Nanobody design against a GreA/GreB C-terminal domain protein

A methionine offers its flexible, nonpolar side chain from one strand of the site, amid a mix of aliphatic and charged residues. The target is the transcription elongation factor GreA/GreB C-terminal domain-containing protein of Falsihalocynthiibacter arcticus, possibly just one domain of it, and the binder is a 122-residue nanobody. All structures and outcomes here are computed, and none has been checked by experiment.

Target sequence: MALRVSIILLYRRCRFFSGKFVVAFGAEVDVMAEDDTRRTFRIVGEDEADPAHGLIAPYSPLGDALLSAELGSIVEWRKPAGTVDLVIVAIRFP

Starting nanobody: QVQLVESGGGLVQPGGSLRLSCAASGFTGPITVRGWYRQAPGKQRELVARFDSSGSTKYADSVKGRFTISGDNAKNTVYLQMNSLKPEDTAVYYCNAVSLTFGREISGERYWGQGTQVTVSS

Structure prediction before any mutation:
């Protein structure tokens, strides 16, 4: 109880839900692939989407995989060349 | 200091079994992904098995049905039970973990053990 309250007060730029930090609309998300490469994505509205610059729509394959996923969990990104495992390593709400 | 220490490797005959252990110490935050990778001479490191805090588990196709990954959250230890071993399983096996840190922002970092040799040979 006390630790969770302190985390919420200290990390207000994260969304805390059911004892977990989760990805939601508007989040900026850092992911890490198996080769340790890191990428940043932000989940934005369709009219703001720009996949080339990491701005992704919620219902795109990657956006759907990231939404509601927990910090520290793995999501699968289904690409034409195959599926890539991504670990969610940071969640921010700018 | 963060450490992942593998144990349980060795020489075994084809068809044999080994159990690898990986003990974690020095982590300041929760470990959210645990796994095993392996690297044979002249080959790239490949995933063997991993699981995350959500319960998602994955095995390489070459080990499905023979290997089982498991964890003990209370001991910060992950295991790899390897049955029906084949010469093709010969490799250095590395423990892998992703852990959260609670600094100015919450972030994840990946860590690797030093590896343990598994040799399957007659």
């Amino acid at each position: 109880m006390a630790l969770r309250v302190s985390i919420i007060l200290l990390y207000r730029r994260c969304r805390f839900f059911s004892g977990k930090f989760v990805v939601a609309f508007g989040a900026e998300v850092d992911v890490m692939a198996e080769d340790d490469t890191r990428r940043t994505f932000r989940i934005v509205g369709e009219d703001e989407a720009d996949p080339a610059h990491g701005l992704i729509a919620p219902y795109s394959p990657l956006g759907d995989a990231l939404l509601s996923a927990e910090l520290g969990s793995i999501v699968e990104w289904r690409k034409p060349a195959g599926t890539v495992d991504l670990v969610i390593v940071a969640i921010r709400f700018p | 200091q963060v450490q992942l220490v593998e144990s349980g490797g060795g020489l075994v005959q084809p068809g044999g079994s080994l159990r690898l252990s990986c003990a974690a110490s020095g982590f300041t935050g929760p470990i959210t992904v645990r796994g095993w990778y392996r690297q044979a001479p002249g080959k790239q490191r490949e995933l063997v098995a991993r699981f995350d805090s959500s319960g998602s588990t994955k095995y390489a196709d070459s080990v499905k049905g023979r290997f089982t990954i498991s964890g003990d959250n209370a001991k910060n230890t992950v295991y790899l039970q390897m049955n029906s071993l084949k010469p093709e399983d010969t490799a250095v096996y590395y423990c892998n973990a992703v852990s959260l840190t609670f600094g100015r922002e919450i972030s994840g970092e990946r860590y690797w053990g030093q590896g343990t040799q598994v040799t399957v040979s007659s």

Numbering runs sequentially along each chain and follows no antibody scheme. Every mutation is in the binder, and each trial is compared with the incumbent, the best design up to that point.

Trial 1. Scored the variant with Lys58 to Tyr and Gly108 to Trp; predicted verdict, strongly detrimental. In the starting design, Lys58 in CDR2 forms a salt bridge with target Asp85, while Gly108 in CDR3 hydrogen bonds through its backbone to target Arg38 and Val89. The variant has no dependable binding pose. Either the lost charge or bulk at a close backbone contact could be responsible.

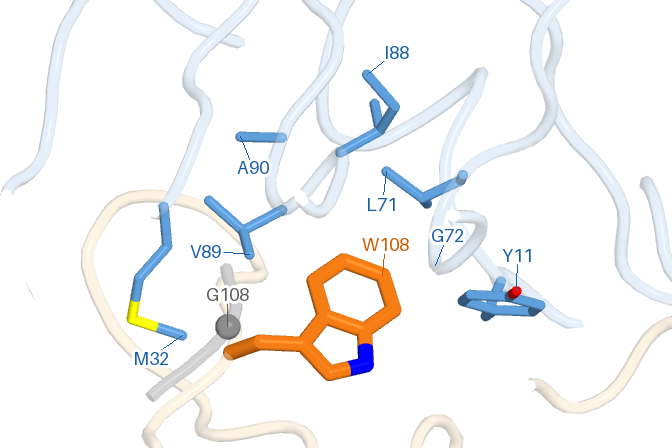
Gly108 to Trp near target Met32, Leu71 and Val89, with old side chains in gray, new ones in orange and target residues in blue. Here and below, any dashes link polar atoms that lie close in one sampled model; the text counts only contacts that most of the models share.

Trial 2. On the matter of Val33 to Gln with Val98 to Tyr, predicted binding suffers badly. Val33 in CDR1 rests against target Ile74 and Val87, and Val98 in CDR3 against target Met32 and Val87. The model cannot place the variant reliably. Small nonpolar side chains plausibly suit this hydrophobic patch better than longer, more polar ones, though the two mutations cannot be judged separately.

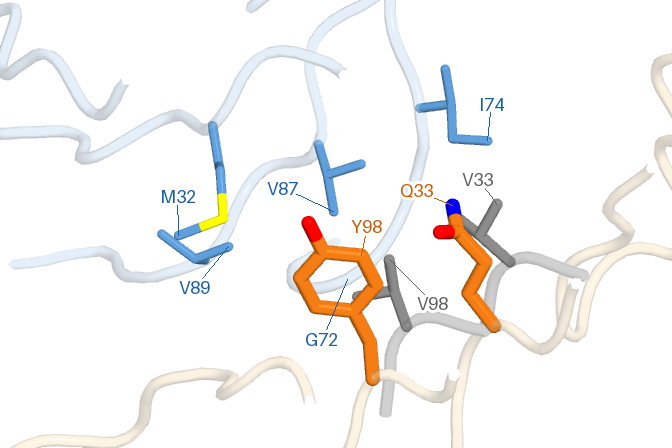
Val33 to Gln and Val98 to Tyr, with target Met32, Ile74 and Val87.

Trial 3. Bearing Phe102 to Ile and Arg110 to Glu, both in CDR3, the binder is predicted to bind far less strongly. Phe102 meets target Tyr11 through nonpolar contact and a backbone hydrogen bond. Arg110 lies against target Met32 and pairs with target Asp36. No convincing pose survives. Placing an acid beside that aspartate is a likely liability, but losing the aromatic ring may also matter.

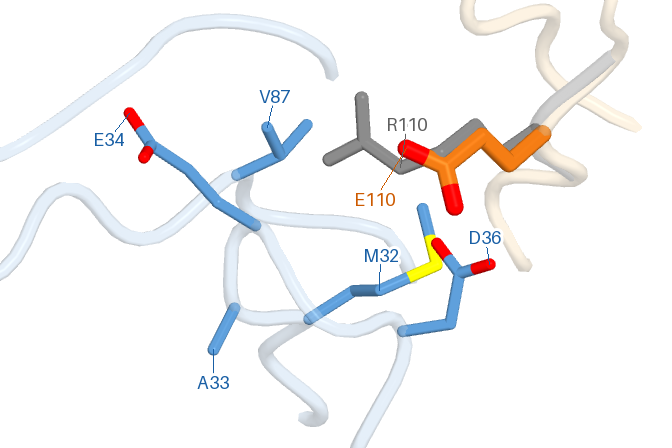
Arg110 to Glu, laid onto the earlier design's pose, with target Met32, Glu34 and Asp36.

Trial 4. The variant with Asp52 to Thr and Glu109 to Met probably binds much worse, by prediction. Asp52 in CDR2 touches target Ser73 and Ile74 and hydrogen bonds to the Ile74 backbone; Glu109 in CDR3 pairs with target Arg38. Neither replacement keeps a lasting contact, and the pose shifts. Binder Lys58 settles against target Asp85, but binder Val33, Val98 and Gly108 part from target Val87, Met32 and Arg38, respectively. The damage extends well beyond the mutated positions.

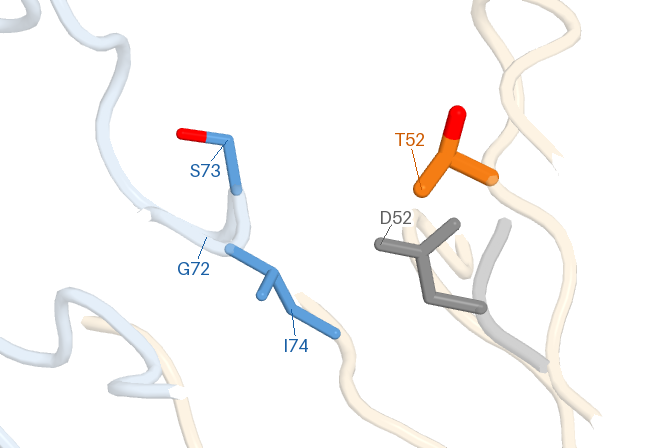
Asp52 to Thr, with target Gly72, Ser73 and Ile74.

Trial 5. Scored the variant with Ser53 to His and Gly108 to Arg; predicted verdict, strongly detrimental. Ser53 in CDR2 only grazes target Glu70 and Gly72, whereas Gly108 bonds to target Arg38 and Val89. The variant's placement is uncertain. An arginine at 108 could crowd the backbone contact and repel target Arg38, although the histidine's share is unknown.

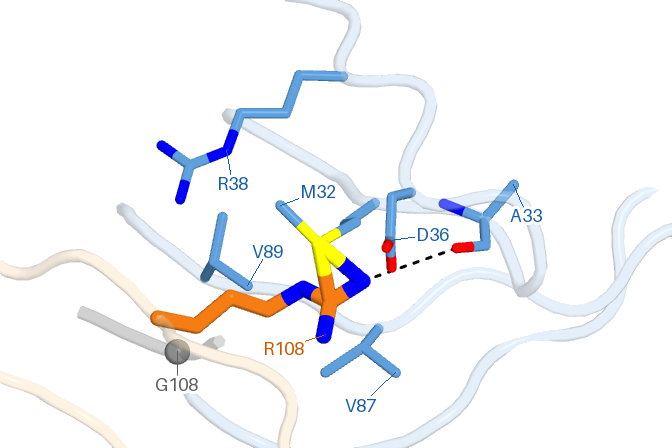
Gly108 to Arg, with target Met32, Arg38 and Val89.

Trial 6. On the matter of Arg110 to Gly, predicted binding suffers severely. Removing this CDR3 side chain takes away both the salt bridge to target Asp36 and the contact with target Met32, and the model finds no trustworthy pose. As a lone mutation, it shows that the position matters even when no opposing charge is introduced.

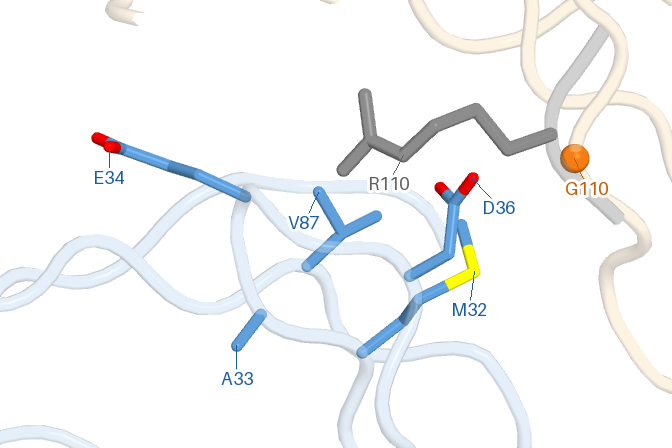
Arg110 to Gly, with target Met32, Glu34 and Asp36.

Trial 7. Bearing Leu100 to Tyr, the binder is expected to bind much less strongly. Leu100 in CDR3 leans on Leu71 in a target loop, and with tyrosine the complex is no longer reliably modelled. A broad, rigid ring may fit poorly where an aliphatic chain can adjust to the surface.

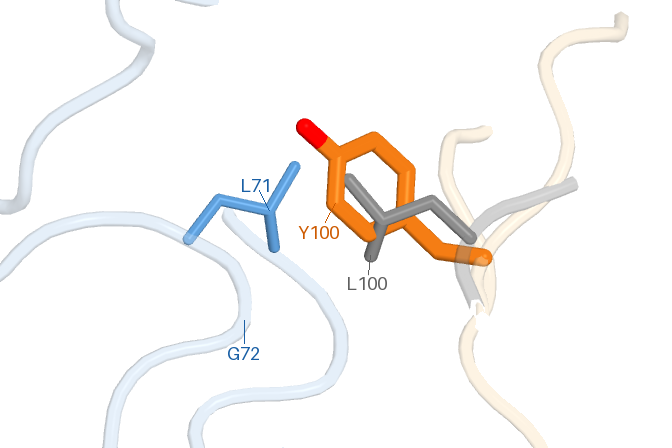
Leu100 to Tyr, laid onto the earlier design's pose, with target Leu71 and Gly72.

Trial 8. The Gly108 to Glu variant probably binds far worse, according to the model. Glycine's backbone bonds to target Arg38 and Val89 give way to an unresolved pose, even though glutamate could in principle pair with that arginine. This mutation stands alone, and it suggests that CDR3 needs glycine's small size or backbone freedom here.

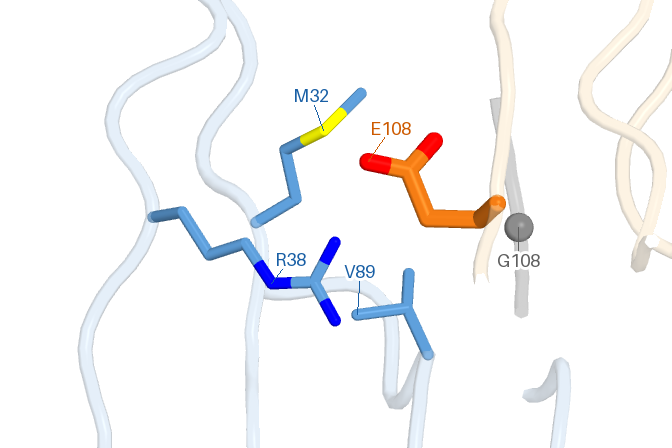
Gly108 to Glu, with target Met32, Arg38 and Val89.

Trial 9. Scored the Asp52 to Asn variant; predicted verdict, detrimental. The amide is nearly the same size as the acid, yet it loses the hydrogen bond to the target Ile74 backbone and only brushes that residue. Binder Val33, Val98 and Gly108 lose the same contacts as in trial 4. The carboxylate, a strong hydrogen bond acceptor, appears to anchor CDR2 and help seat the other loops.

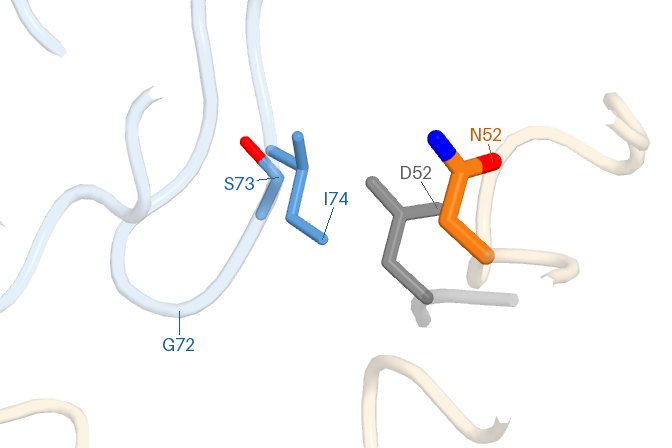
Asp52 to Asn, with target Gly72, Ser73 and Ile74.

Trial 10. On the matter of Thr32 to Val, predicted binding improves. Swapping a hydroxyl for a methyl costs this CDR1 residue its hydrogen bond to the target Gly72 backbone, though it still sits against that glycine. Binder Ser53 now contacts Gly72 and hydrogen bonds to the backbones of target Leu71 and Gly72. In CDR3, Ile106 leaves target Leu71 and Gly108 loses its bond to target Val89. The gain may come from CDR2 seating more closely against the target. This variant becomes the incumbent.

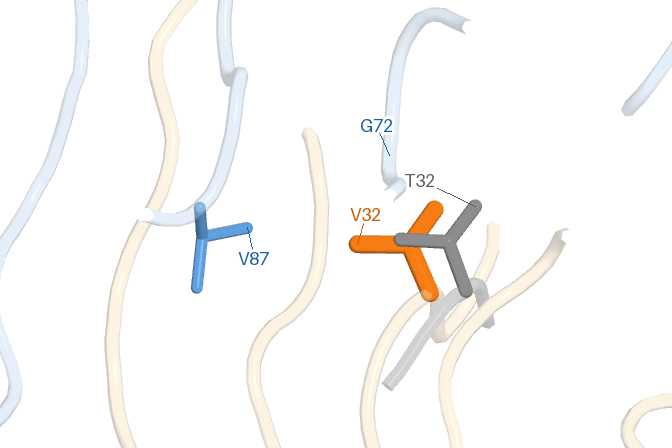
Thr32 to Val, with target Gly72 and Val87.

Trial 11. Bearing Asp52 to Ser and Gly108 to Asn, the binder is predicted to bind far less strongly than the new incumbent. Asp52 holds target Ser73 and Ile74, and the Gly108 backbone still bonds to target Arg38; the variant has no credible pose. Both positions have proved sensitive on their own, so either mutation could explain this.

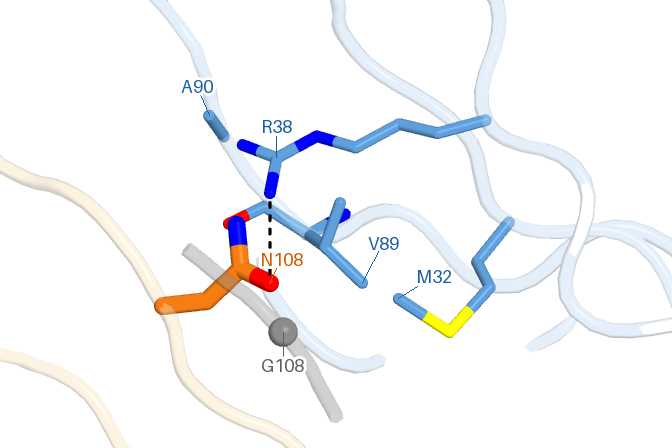
Gly108 to Asn, with target Met32, Arg38 and Val89.

Trial 12. The Glu109 to Tyr variant probably binds about equally well, as modelled. The CDR3 salt bridge to target Arg38 disappears, and the tyrosine only skims target Met32 and Arg38. That ion pair seems dispensable, which points to position 52 as the likelier cause in trial 4. The incumbent keeps Glu109.

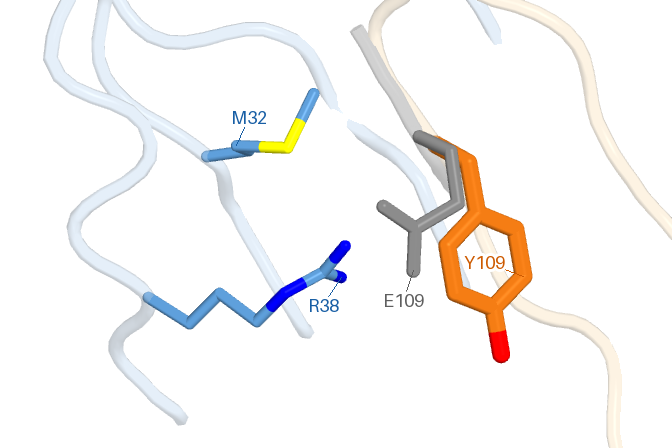
Glu109 to Tyr, with target Met32 and Arg38.

Trial 13. Scored the Arg110 to Phe variant; predicted verdict, strongly detrimental. In the incumbent, Arg110 lies along target Met32, Glu34 and Asp36, hydrogen bonds to the target Ala33 backbone and forms the salt bridge with Asp36. With phenylalanine, the pose is uncertain. A ring might cover the methionine, but it supplies neither positive charge nor hydrogen bond donors.

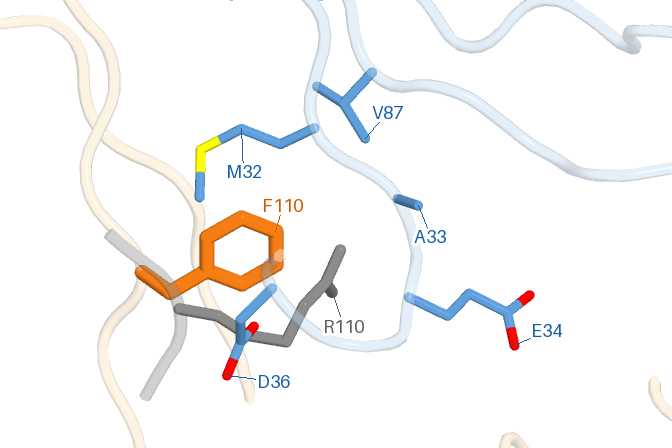
Arg110 to Phe, with target Met32, Ala33, Glu34 and Asp36.

Trial 14. On the matter of Ser54 to His, predicted binding suffers. This CDR2 serine hardly reaches target Glu70 and Ser73, whereas histidine contacts both and hydrogen bonds to Glu70. Binder Ile106 also regains target Leu71. However, binder Ser53 loses its hold on target Leu71 and Gly72. The new contacts apparently do not repay the disturbance next door.

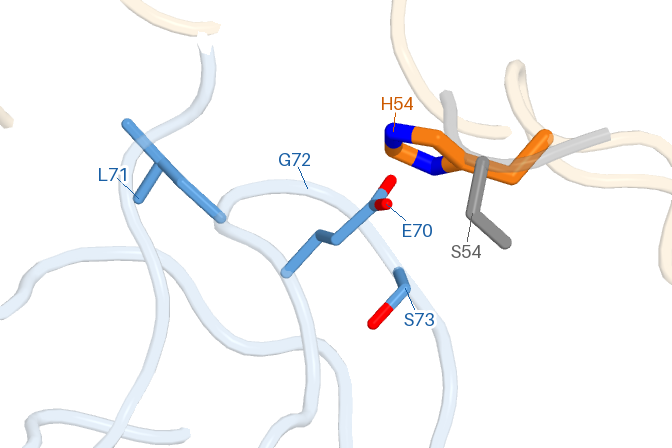
Ser54 to His, with target Glu70, Leu71, Gly72 and Ser73.

Trial 15. Bearing Val32 to His and Gly103 to Leu, the binder is expected to bind much less strongly. Histidine touches target Gly72 as valine does, and position 103 in CDR3 has no persistent target contact with either residue. Binder Ser53 no longer rests against Gly72, but the contacts do not explain so large a drop.

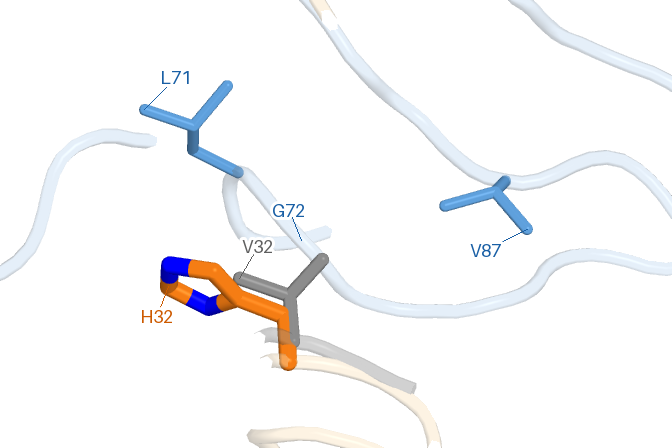
Val32 to His, with target Leu71, Gly72 and Val87.

Trial 16. The Arg110 to Ile variant probably binds far worse, by prediction. Arginine's network with target Met32, Ala33, Glu34 and Asp36 is replaced by a pose too uncertain to interpret. Aliphatic bulk serves no better than a ring or no side chain, so arginine's long reach and charged tip both seem relevant.

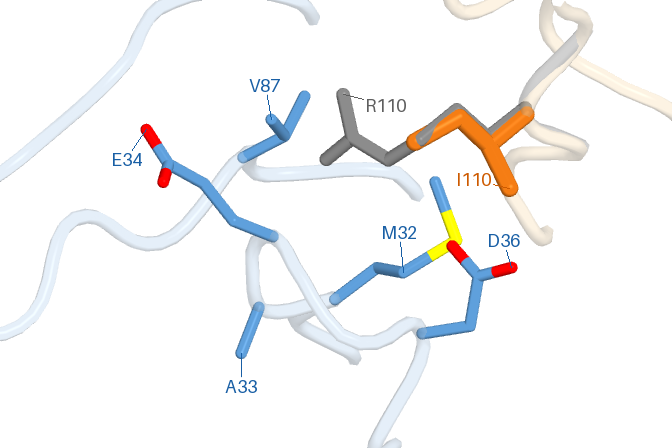
Arg110 to Ile, laid onto the earlier design's pose, with target Met32, Ala33 and Asp36.

Trial 17. Scored the variant with Ser53 to Val and Leu100 to Arg; predicted verdict, beneficial. In CDR2, valine gives up serine's hydrogen bonds to target Leu71 and Gly72 and nestles against target Glu70, Gly72 and Ser73. In CDR3, arginine keeps the contacts that the incumbent's leucine makes with target Leu71 and Val89, and adds a hydrogen bond to the Val89 backbone. Binder Arg50 gains a salt bridge with target Glu34. Arginine's flexible stem may fit where tyrosine's ring does not, but neither mutation can be credited alone. Both are carried forward.

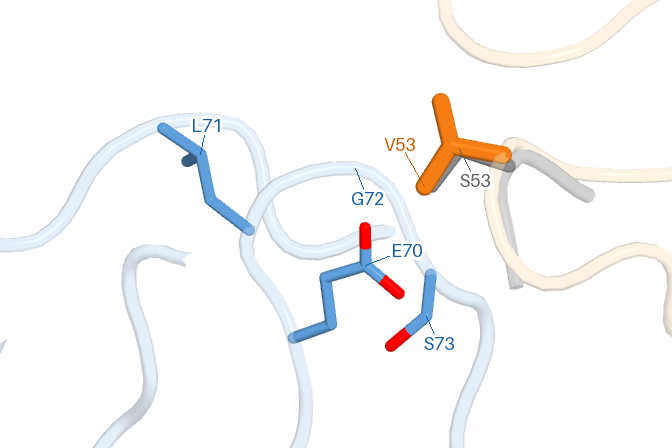
Ser53 to Val, with target Glu70, Leu71, Gly72 and Ser73.

The best design overall carries Thr32 to Val, Ser53 to Val and Leu100 to Arg. It is predicted to bind far better than the start, and its interface is modelled with confidence.

Final nanobody: QVQLVESGGGLVQPGGSLRLSCAASGFTGPIVVRGWYRQAPGKQRELVARFDVSGSTKYADSVKGRFTISGDNAKNTVYLQMNSLKPEDTAVYYCNAVSRTFGREISGERYWGQGTQVTVSS

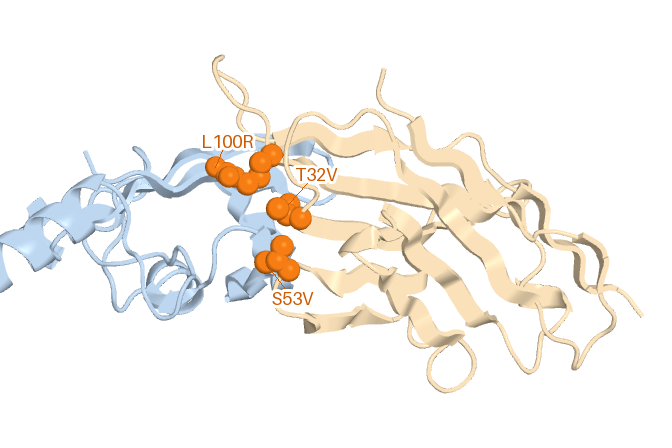
The whole final complex, with the target in pale blue, the binder in pale orange and the side chains that differ from the start as orange spheres.

For this target, the predictions most clearly favor keeping binder Arg110 against target Met32 and Asp36, Asp52 at the target Ile74 backbone, and Gly108 beside target Arg38. They favor valine at binder position 32, against target Gly72, and the combination of Val53 along target Glu70 to Ser73 with Arg100 on target Leu71 and Val89. Small nonpolar residues at binder positions 33 and 98 cover target Ile74, Val87 and Met32, though they are tested only together.

Around these, the final model has binder Arg50 and Lys58 pairing with target Asp85, Arg50 and framework Tyr37 engaging target Glu34, and Ser107 bonding to target Asp30. The individual worth of those contacts is unknown, while the salt bridge from binder Glu109 appears optional. The predictions argue against a side chain at 108, a neutral or acidic residue at 110, loss of the carboxylate at 52, tyrosine at 100, and histidine at 54, where added contacts come at a neighbor's expense.